Target, D-aminoacyl-tRNA deacylase from Limosilactobacillus reuteri: MRVVLQKVNHAAVSIDDEVVGKIGLGYFLLVGFAPDDTEEKLNYLVHKITNLRVFEDENGKMNKGLRDVNGAILSVSQFTLYADTKHGNRPGFSQAASPEIAEPLYDLFNQKLAATGIPVETGHFGAMMKIDLENDGPTTIIYER

Starting design, a 94-residue minibinder: RARYRIILNSEAARPELQRLLEAAVAAGTLEARLALLNSMFRVEPESEADRGGALELQAPAAWVIGADELSEELARQSREAGNDSAFEVPSPNR

This is the structural model for those sequences.
């Protein structure tokens, strides 16, 4: 499972020029799944993301997490996180889960994020999506489990 | 802080992106790999002032897909644009 996390002041996802999800302060997530991804990997990444400390405290130190700032998550699925361009490999998407595998995992991941009490907004799985955002920092973090 | 748009392909684009990926790897150039990255994760800065922040996203995206040399080049360009964030990969031993 792979996640690209961006800290944002705001983010919105649009499909056919219509906003289908938006947040203020928080995280924008790009989420990709491998064919053998498990619920245990979902639990691990939910824990890492919800306990991440990347917001400044009163002394300018990154000691605050998402809950401390009443932040939200915008979660967007993207299979291209599993593109393989390395030398010596067959280039392609063989490491990406099929839509039939990835969509249930994506839904469960979002449910687990929401179960922690954080507001979660989503795009639509497998759609062509446009995300408009303002990063905060910038801060970009990659998770791979 | 920067403002940009990310444009993502649908699941229906898999066959086309497979062909583009194969062509980019066969070409072996940074330019070809950048074009592939932009086909999968197009990042459009809102203004010239947002270019450095857009690069700060593109560098880790290039690393995620195994385009390590492209990632290093994009990270370098982001730093030259005034961003102090170097892209870093989490390590199991860190």
């Amino acid at each position: 499972m792979r996640v690209v996390l961006q800290k944002v002041n705001h983010a919105a996802v649009s499909i056919d020029d219509e906003v289908v999800g938006k947040i203020g302060l928080g995280y924008f997530l790009l989420v990709g799944f491998a064919p053998d991804d498990t619920e245990e990997k979902l639990n691990y990444l939910v824990h890492k993301i919800t306990n991440l400390r990347v917001f400044e405290d009163e002394n300018g130190k990154m000691n605050k997490g998402l809950r401390d700032v009443n932040g939200a998550i915008l979660s967007v699925s993207q299979f291209t996180l599993y593109a393989d361009t390395k030398h010596g490999n067959r280039p392609g998407f063989s490491q990406a889960a099929s839509p039939e595998i990835a969509e249930p995992l994506y839904d469960l991941f979002n449910q687990k994020l929401a179960a922690t009490g954080i507001p979660v907004e989503t795009g639509h799985f497998g759609a062509m999506m446009k995300i408009d955002l303002e990063n905060d920092g910038p801060t970009t973090i990659i998770y791979e489990r | 802080r920067a403002r940009y748009r990310i444009i993502l392909n649908s699941e229906a684009a898999r066959p086309e992106l497979q062909r583009l990926l194969e062509a980019a790897v066969a070409a072996g150039t940074l330019e070809a790999r950048l074009a592939l990255l932009n086909s999968m994760f197009r990042v459009e800065p809102e203004s010239e002032a947002d270019r450095g922040g857009a690069l700060e996203l593109q560098a880790p995206a290039a690393w995620v897909i195994g385009a390590d040399e492209l990632s290093e080049e994009l990270a370098r360009q982001s730093r030259e644009a005034g961003n102090d964030s170097a892209f870093e990969v989490p390590s199991p031993n860190r």

The binder's first strand pairs with the target strand running from Met129 to Asn135. Its first helix lies against target Phe79, Pro91 and Phe93, while its third reaches target Thr85, Thr140 and Ile142. All structures and outcomes here are computed, and none has been measured. Each candidate is compared with the parent, the best design at that point.

Candidate 1 changes binder Gly66 to Ser, in a loop that grazes target Thr85 and Lys86. It comes out far behind in the prediction. Binder Ile65 and Ala67 lose their backbone hydrogen bonds to target Thr85. Glycine probably permits a turn that lines up these neighbours and that serine adopts less easily.

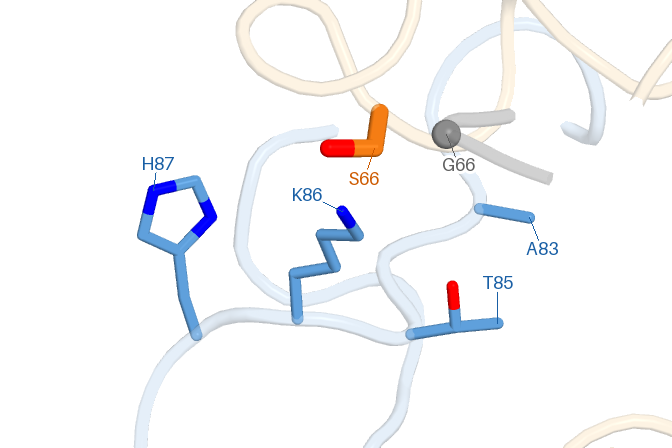
Gly66 to Ser, with the old residue gray, the new one orange, and target Ala83, Thr85, Lys86 and His87 blue. In every panel, a dashed line is a polar contact in that particular model; the text counts only contacts that most of the models share.

Candidate 2 changes Leu17 to His, where the binder's first helix rests on target Phe79 and Phe93. The prediction puts it behind the parent. Histidine keeps only the Phe93 contact, perhaps because its flat, rigid ring fits the aromatic pair less well.

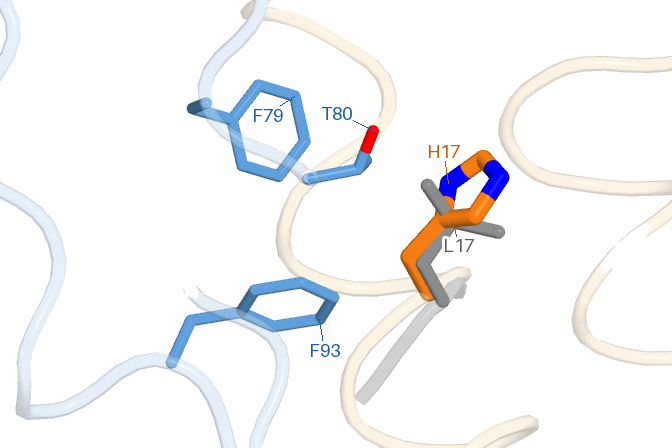
Leu17 to His beside target Phe79, Thr80 and Phe93.

Candidate 3 combines Arg3 to Lys and Ile6 to Trp in the binder's first strand. The arginine forms a salt bridge with target Glu134, and the isoleucine sits against target Phe28 and Ile131. The pair comes out far behind, and the binder cannot be placed reliably. Tryptophan may be too large here, though the two effects are not separated.

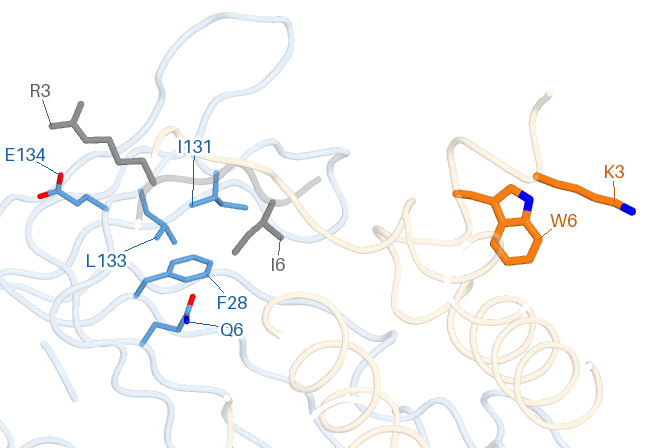
Arg3 to Lys and Ile6 to Trp, overlaid on the parent's pose near target Phe28, Ile131 and Glu134.

In candidate 4 the mutation is Glu22 to Tyr, at a position in the binder's first helix that only brushes target Pro91. It lands far behind in the prediction, with no dependable model of the complex. The glutamate's marginal contact does not explain so large a drop.

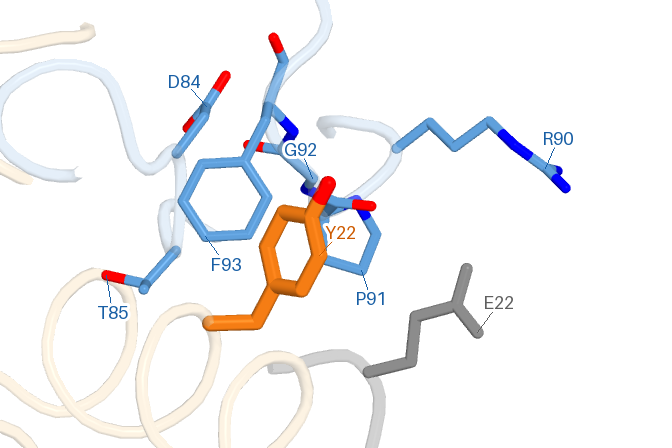
Glu22 to Tyr, overlaid on the parent's pose near target Asp84, Arg90 and Pro91.

Candidate 5 makes two binder loop mutations, Phe41 to Asn and Ser85 to Val. The phenylalanine touches target Leu30 and Thr80, and the serine hydrogen-bonds to the backbone of target Pro138. This candidate falls far behind, and its placement is uncertain. Losing either a hydrophobic ring or a bonding hydroxyl could be responsible.

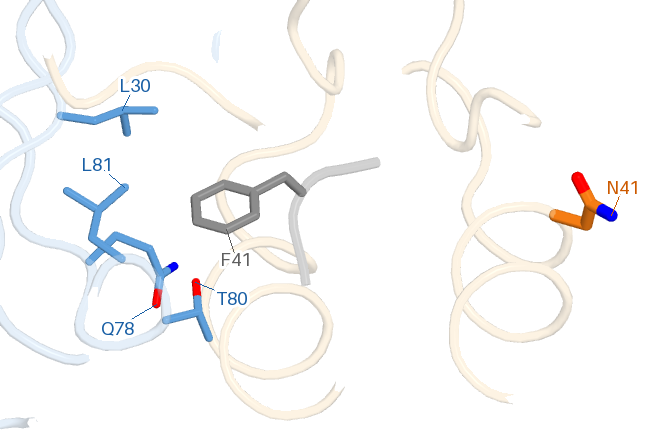
Phe41 to Asn, overlaid on the parent's pose near target Leu30, Gln78, Thr80 and Leu81.

Candidate 6 pairs binder Arg3 to Glu with Leu57 to His. The old residues contact target Glu134 and Gln6, respectively. The prediction leaves it far behind, without a trustworthy arrangement of the two chains. Replacing a salt bridge with two facing negative charges is a plausible cause, but the histidine may also contribute.

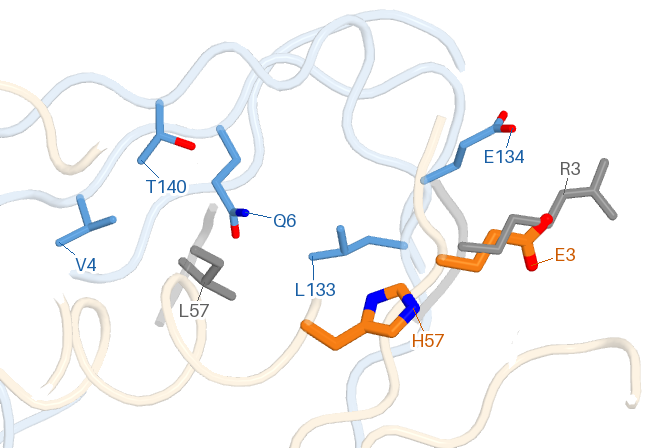
Arg3 to Glu and Leu57 to His with target Val4, Gln6 and Glu134.

Candidate 7 changes binder Tyr4 to Val. The tyrosine lies against target Leu133 and Asn135 and hydrogen-bonds to target Gln6 and Asn135. It comes out behind the parent. Valine retains the backbone pairing and packing with Leu133 but loses the other two partners. It suits a strand, yet seems to lack the reach and polar tip useful here.

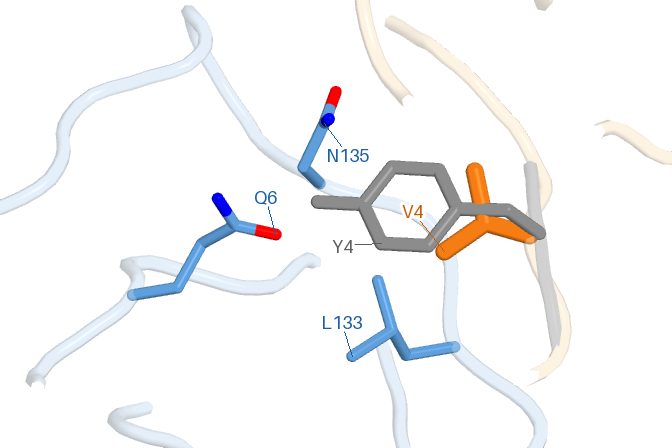
Tyr4 to Val beside target Gln6, Leu133 and Asn135.

Candidate 8 changes binder Glu22 to Trp, at the position that skims target Pro91. It ends up far behind in the prediction, and no reliable complex emerges. As with tyrosine, a bulky ring may crowd the nearby target loops, or the lost charge may matter; the contacts do not settle it.

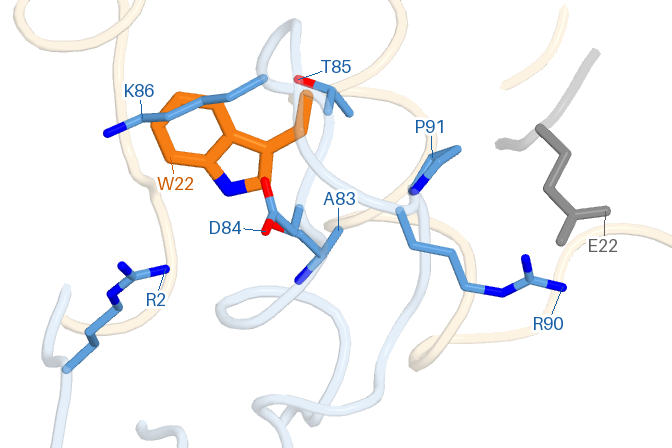
Glu22 to Trp, overlaid on the parent's pose near target Asp84, Thr85, Arg90 and Pro91.

Candidate 9 combines binder Phe41 to Ala and Val64 to Tyr. The phenylalanine meets target Leu30 and Thr80, and the valine meets target Leu81 and Ile142. Together they come out far behind, with the binding geometry unresolved. One mutation may leave a cavity and the other overfill a tight space, and either could account for the result.

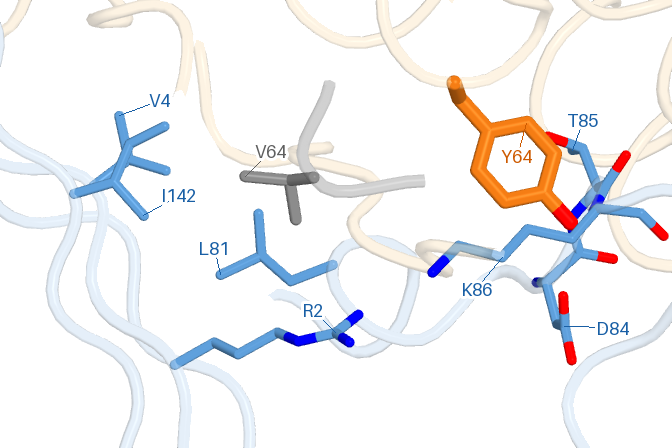
Val64 to Tyr, overlaid on the parent's pose near target Arg2, Leu81 and Ile142.

Candidate 10 changes Pro90 to Asp near the binder's C terminus, where the proline has no consistent target contact. It comes out ahead in the prediction and becomes the parent. Aspartate forms a salt bridge with target Lys48, touches target Tyr143 and makes backbone hydrogen bonds with target Ile142 and Glu144. Binder Glu88 also pairs with the backbone of target Thr140 and Ile142. Proline lacks an amide hydrogen, so replacing it likely lets this strand join the target's sheet.

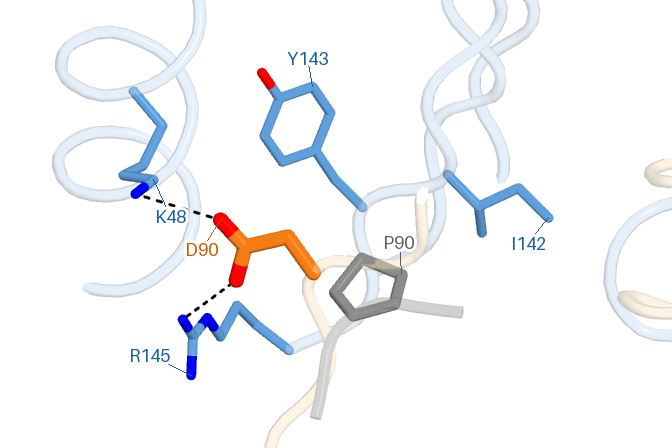
Pro90 to Asp with target Lys48, Ile142, Tyr143 and Arg145.

Candidate 11 carries binder Ala2 to Leu and Phe87 to His. The alanine bonds through its backbone to target Asn135, and the phenylalanine covers target Thr140 and Ile142. The prediction ranks it far behind. Leucine keeps the backbone pairing and adds a contact with target Pro138, while histidine loses Ile142. Uncovering that hydrophobic side chain may be the cost, although neither mutation is tested alone.

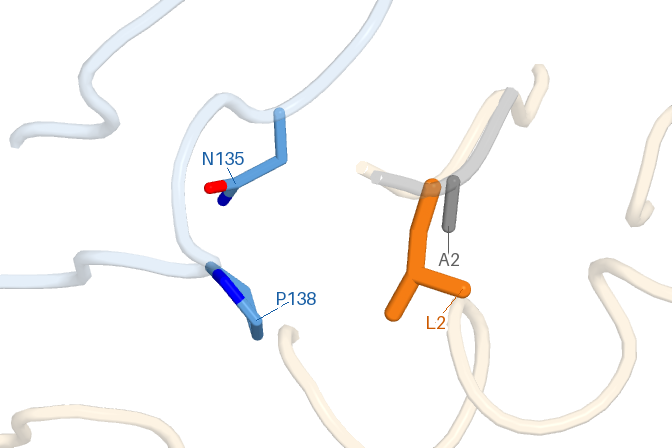
Ala2 to Leu beside target Asn135 and Pro138.

Candidate 12 joins Asn9 to Pro, in the loop after the binder's first strand, with Ala61 to Leu in its third helix. The asparagine's backbone bonds to target Gln78, and the alanine has no lasting target contact. The pair comes out ahead, and both mutations pass into the parent. Proline keeps the bond and also presses against Gln78, while leucine reaches target Val4. A stiffer loop, added hydrophobic contact or both could explain the gain.

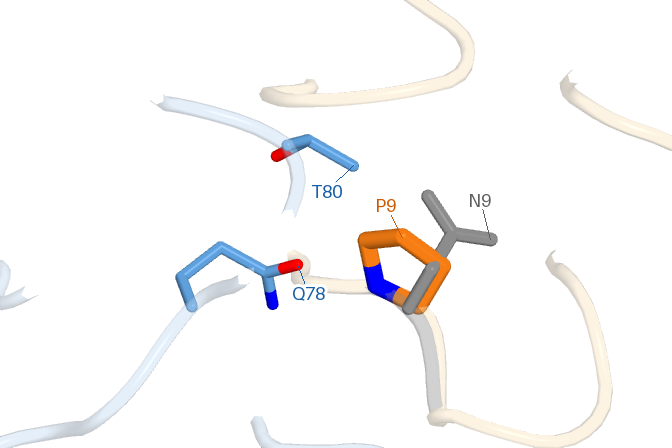
Asn9 to Pro beside target Gln78 and Thr80.

Candidate 13 changes binder Ser10 to Gly, in a loop lying against target Ala127 and Met128. It comes out about level, so the parent stays. Glycine makes only faint contact with that patch, suggesting that the serine side chain contributes little.

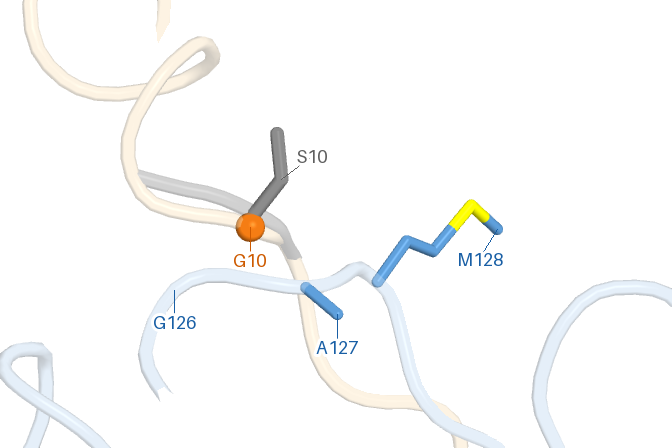
Ser10 to Gly with target Gly126, Ala127 and Met128.

Candidate 14 combines binder Leu17 to Gln and Asp68 to Thr. The leucine contacts target Phe79 and Phe93, and the aspartate forms a salt bridge with target Lys86. The prediction is roughly a tie, and neither mutation is kept. Threonine loses the bridge, but glutamine still touches both rings. Since histidine loses one of them, shape and flexibility may matter more at binder position 17 than strict hydrophobicity.

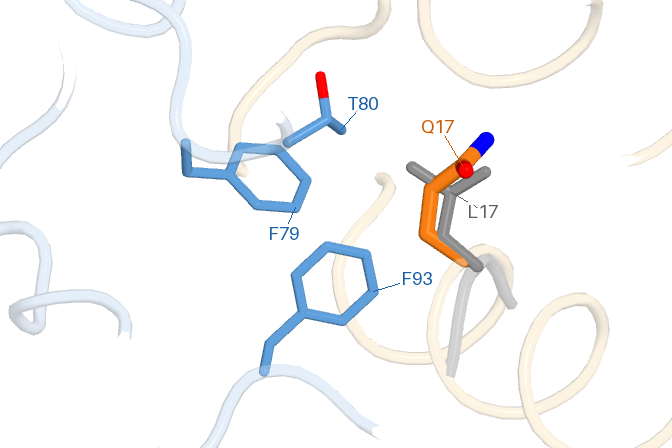
Leu17 to Gln beside target Phe79, Thr80 and Phe93.

Candidate 15 changes Val64 to Gln and Ile65 to Trp in the binder's third helix. The valine touches target Leu81 and Ile142, and the isoleucine touches target Ala83 and Thr85. It comes out behind the parent. Glutamine gains a hydrogen bond to target Glu144 and tryptophan one to the backbone of target Thr80. However, binder position 64 loses target Arg2 and Leu81, and binder Phe41 loses target Thr80 and Leu81. The new bonds apparently fail to repay the disturbed packing.

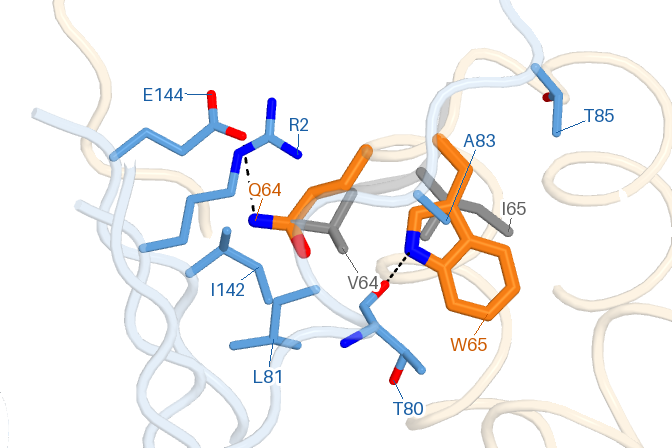
Val64 to Gln and Ile65 to Trp with target Thr80, Leu81, Thr85, Ile142 and Glu144.

Candidate 16 changes binder Asp90 to His, at the residue that bridges to target Lys48 and pairs with the target's strand. It is about even with the parent in the prediction and is not carried forward. Histidine gives up the salt bridge, keeps the backbone bonds and rests against target Ile141 and Tyr143. This suggests that strand pairing matters more here than charge.

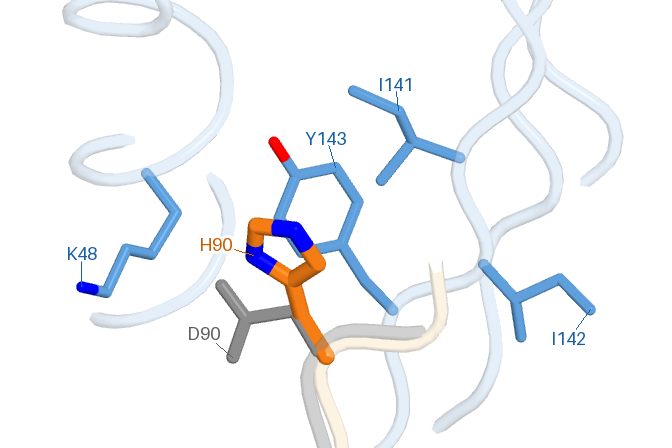
Asp90 to His with target Lys48, Ile141, Ile142 and Tyr143.

The best design overall is candidate 12, which carries Asn9 to Pro, Ala61 to Leu and Pro90 to Asp and comes out far ahead of the start in the prediction.

Its sequence: RARYRIILPSEAARPELQRLLEAAVAAGTLEARLALLNSMFRVEPESEADRGGALELQAPLAWVIGADELSEELARQSREAGNDSAFEVDSPNR

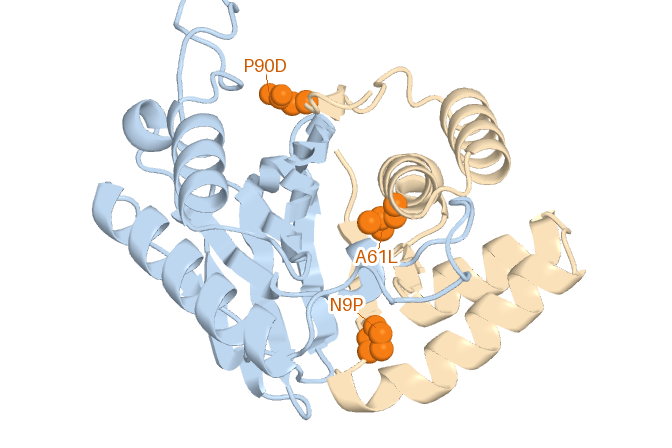
The final complex, with the target pale blue, the binder pale orange and side chains that differ from the start as orange spheres.

The predictions favor a binder that pairs with two target strands, Met129 to Asn135 and Thr140 to Glu144. Along the first, they prefer tyrosine to valine at binder position 4, flanked by the salt-bridging Arg3 and the compact, hydrophobic Ile6. Along the second, they favor a residue at binder position 90 whose backbone can donate a hydrogen bond, with aspartate and histidine doing about equally well.

Elsewhere, the favored design sets hydrophobic binder residues Phe41, Val64 and Phe87 against target Leu30, Leu81 and Ile142, and has a side chain at position 17 that reaches both target Phe79 and Phe93. It keeps binder Gly66 beside the backbone bonds to target Thr85, and includes binder Pro9 and Leu61, which are supported only as a pair. On the binder, the predictions disfavor proline at 90, serine at 66, histidine at 17 and large aromatics at 22. Less certainly, because those mutations come in pairs, they also disfavor added bulk at 6, 64 or 65 and the loss of Arg3, Phe41 or Phe87.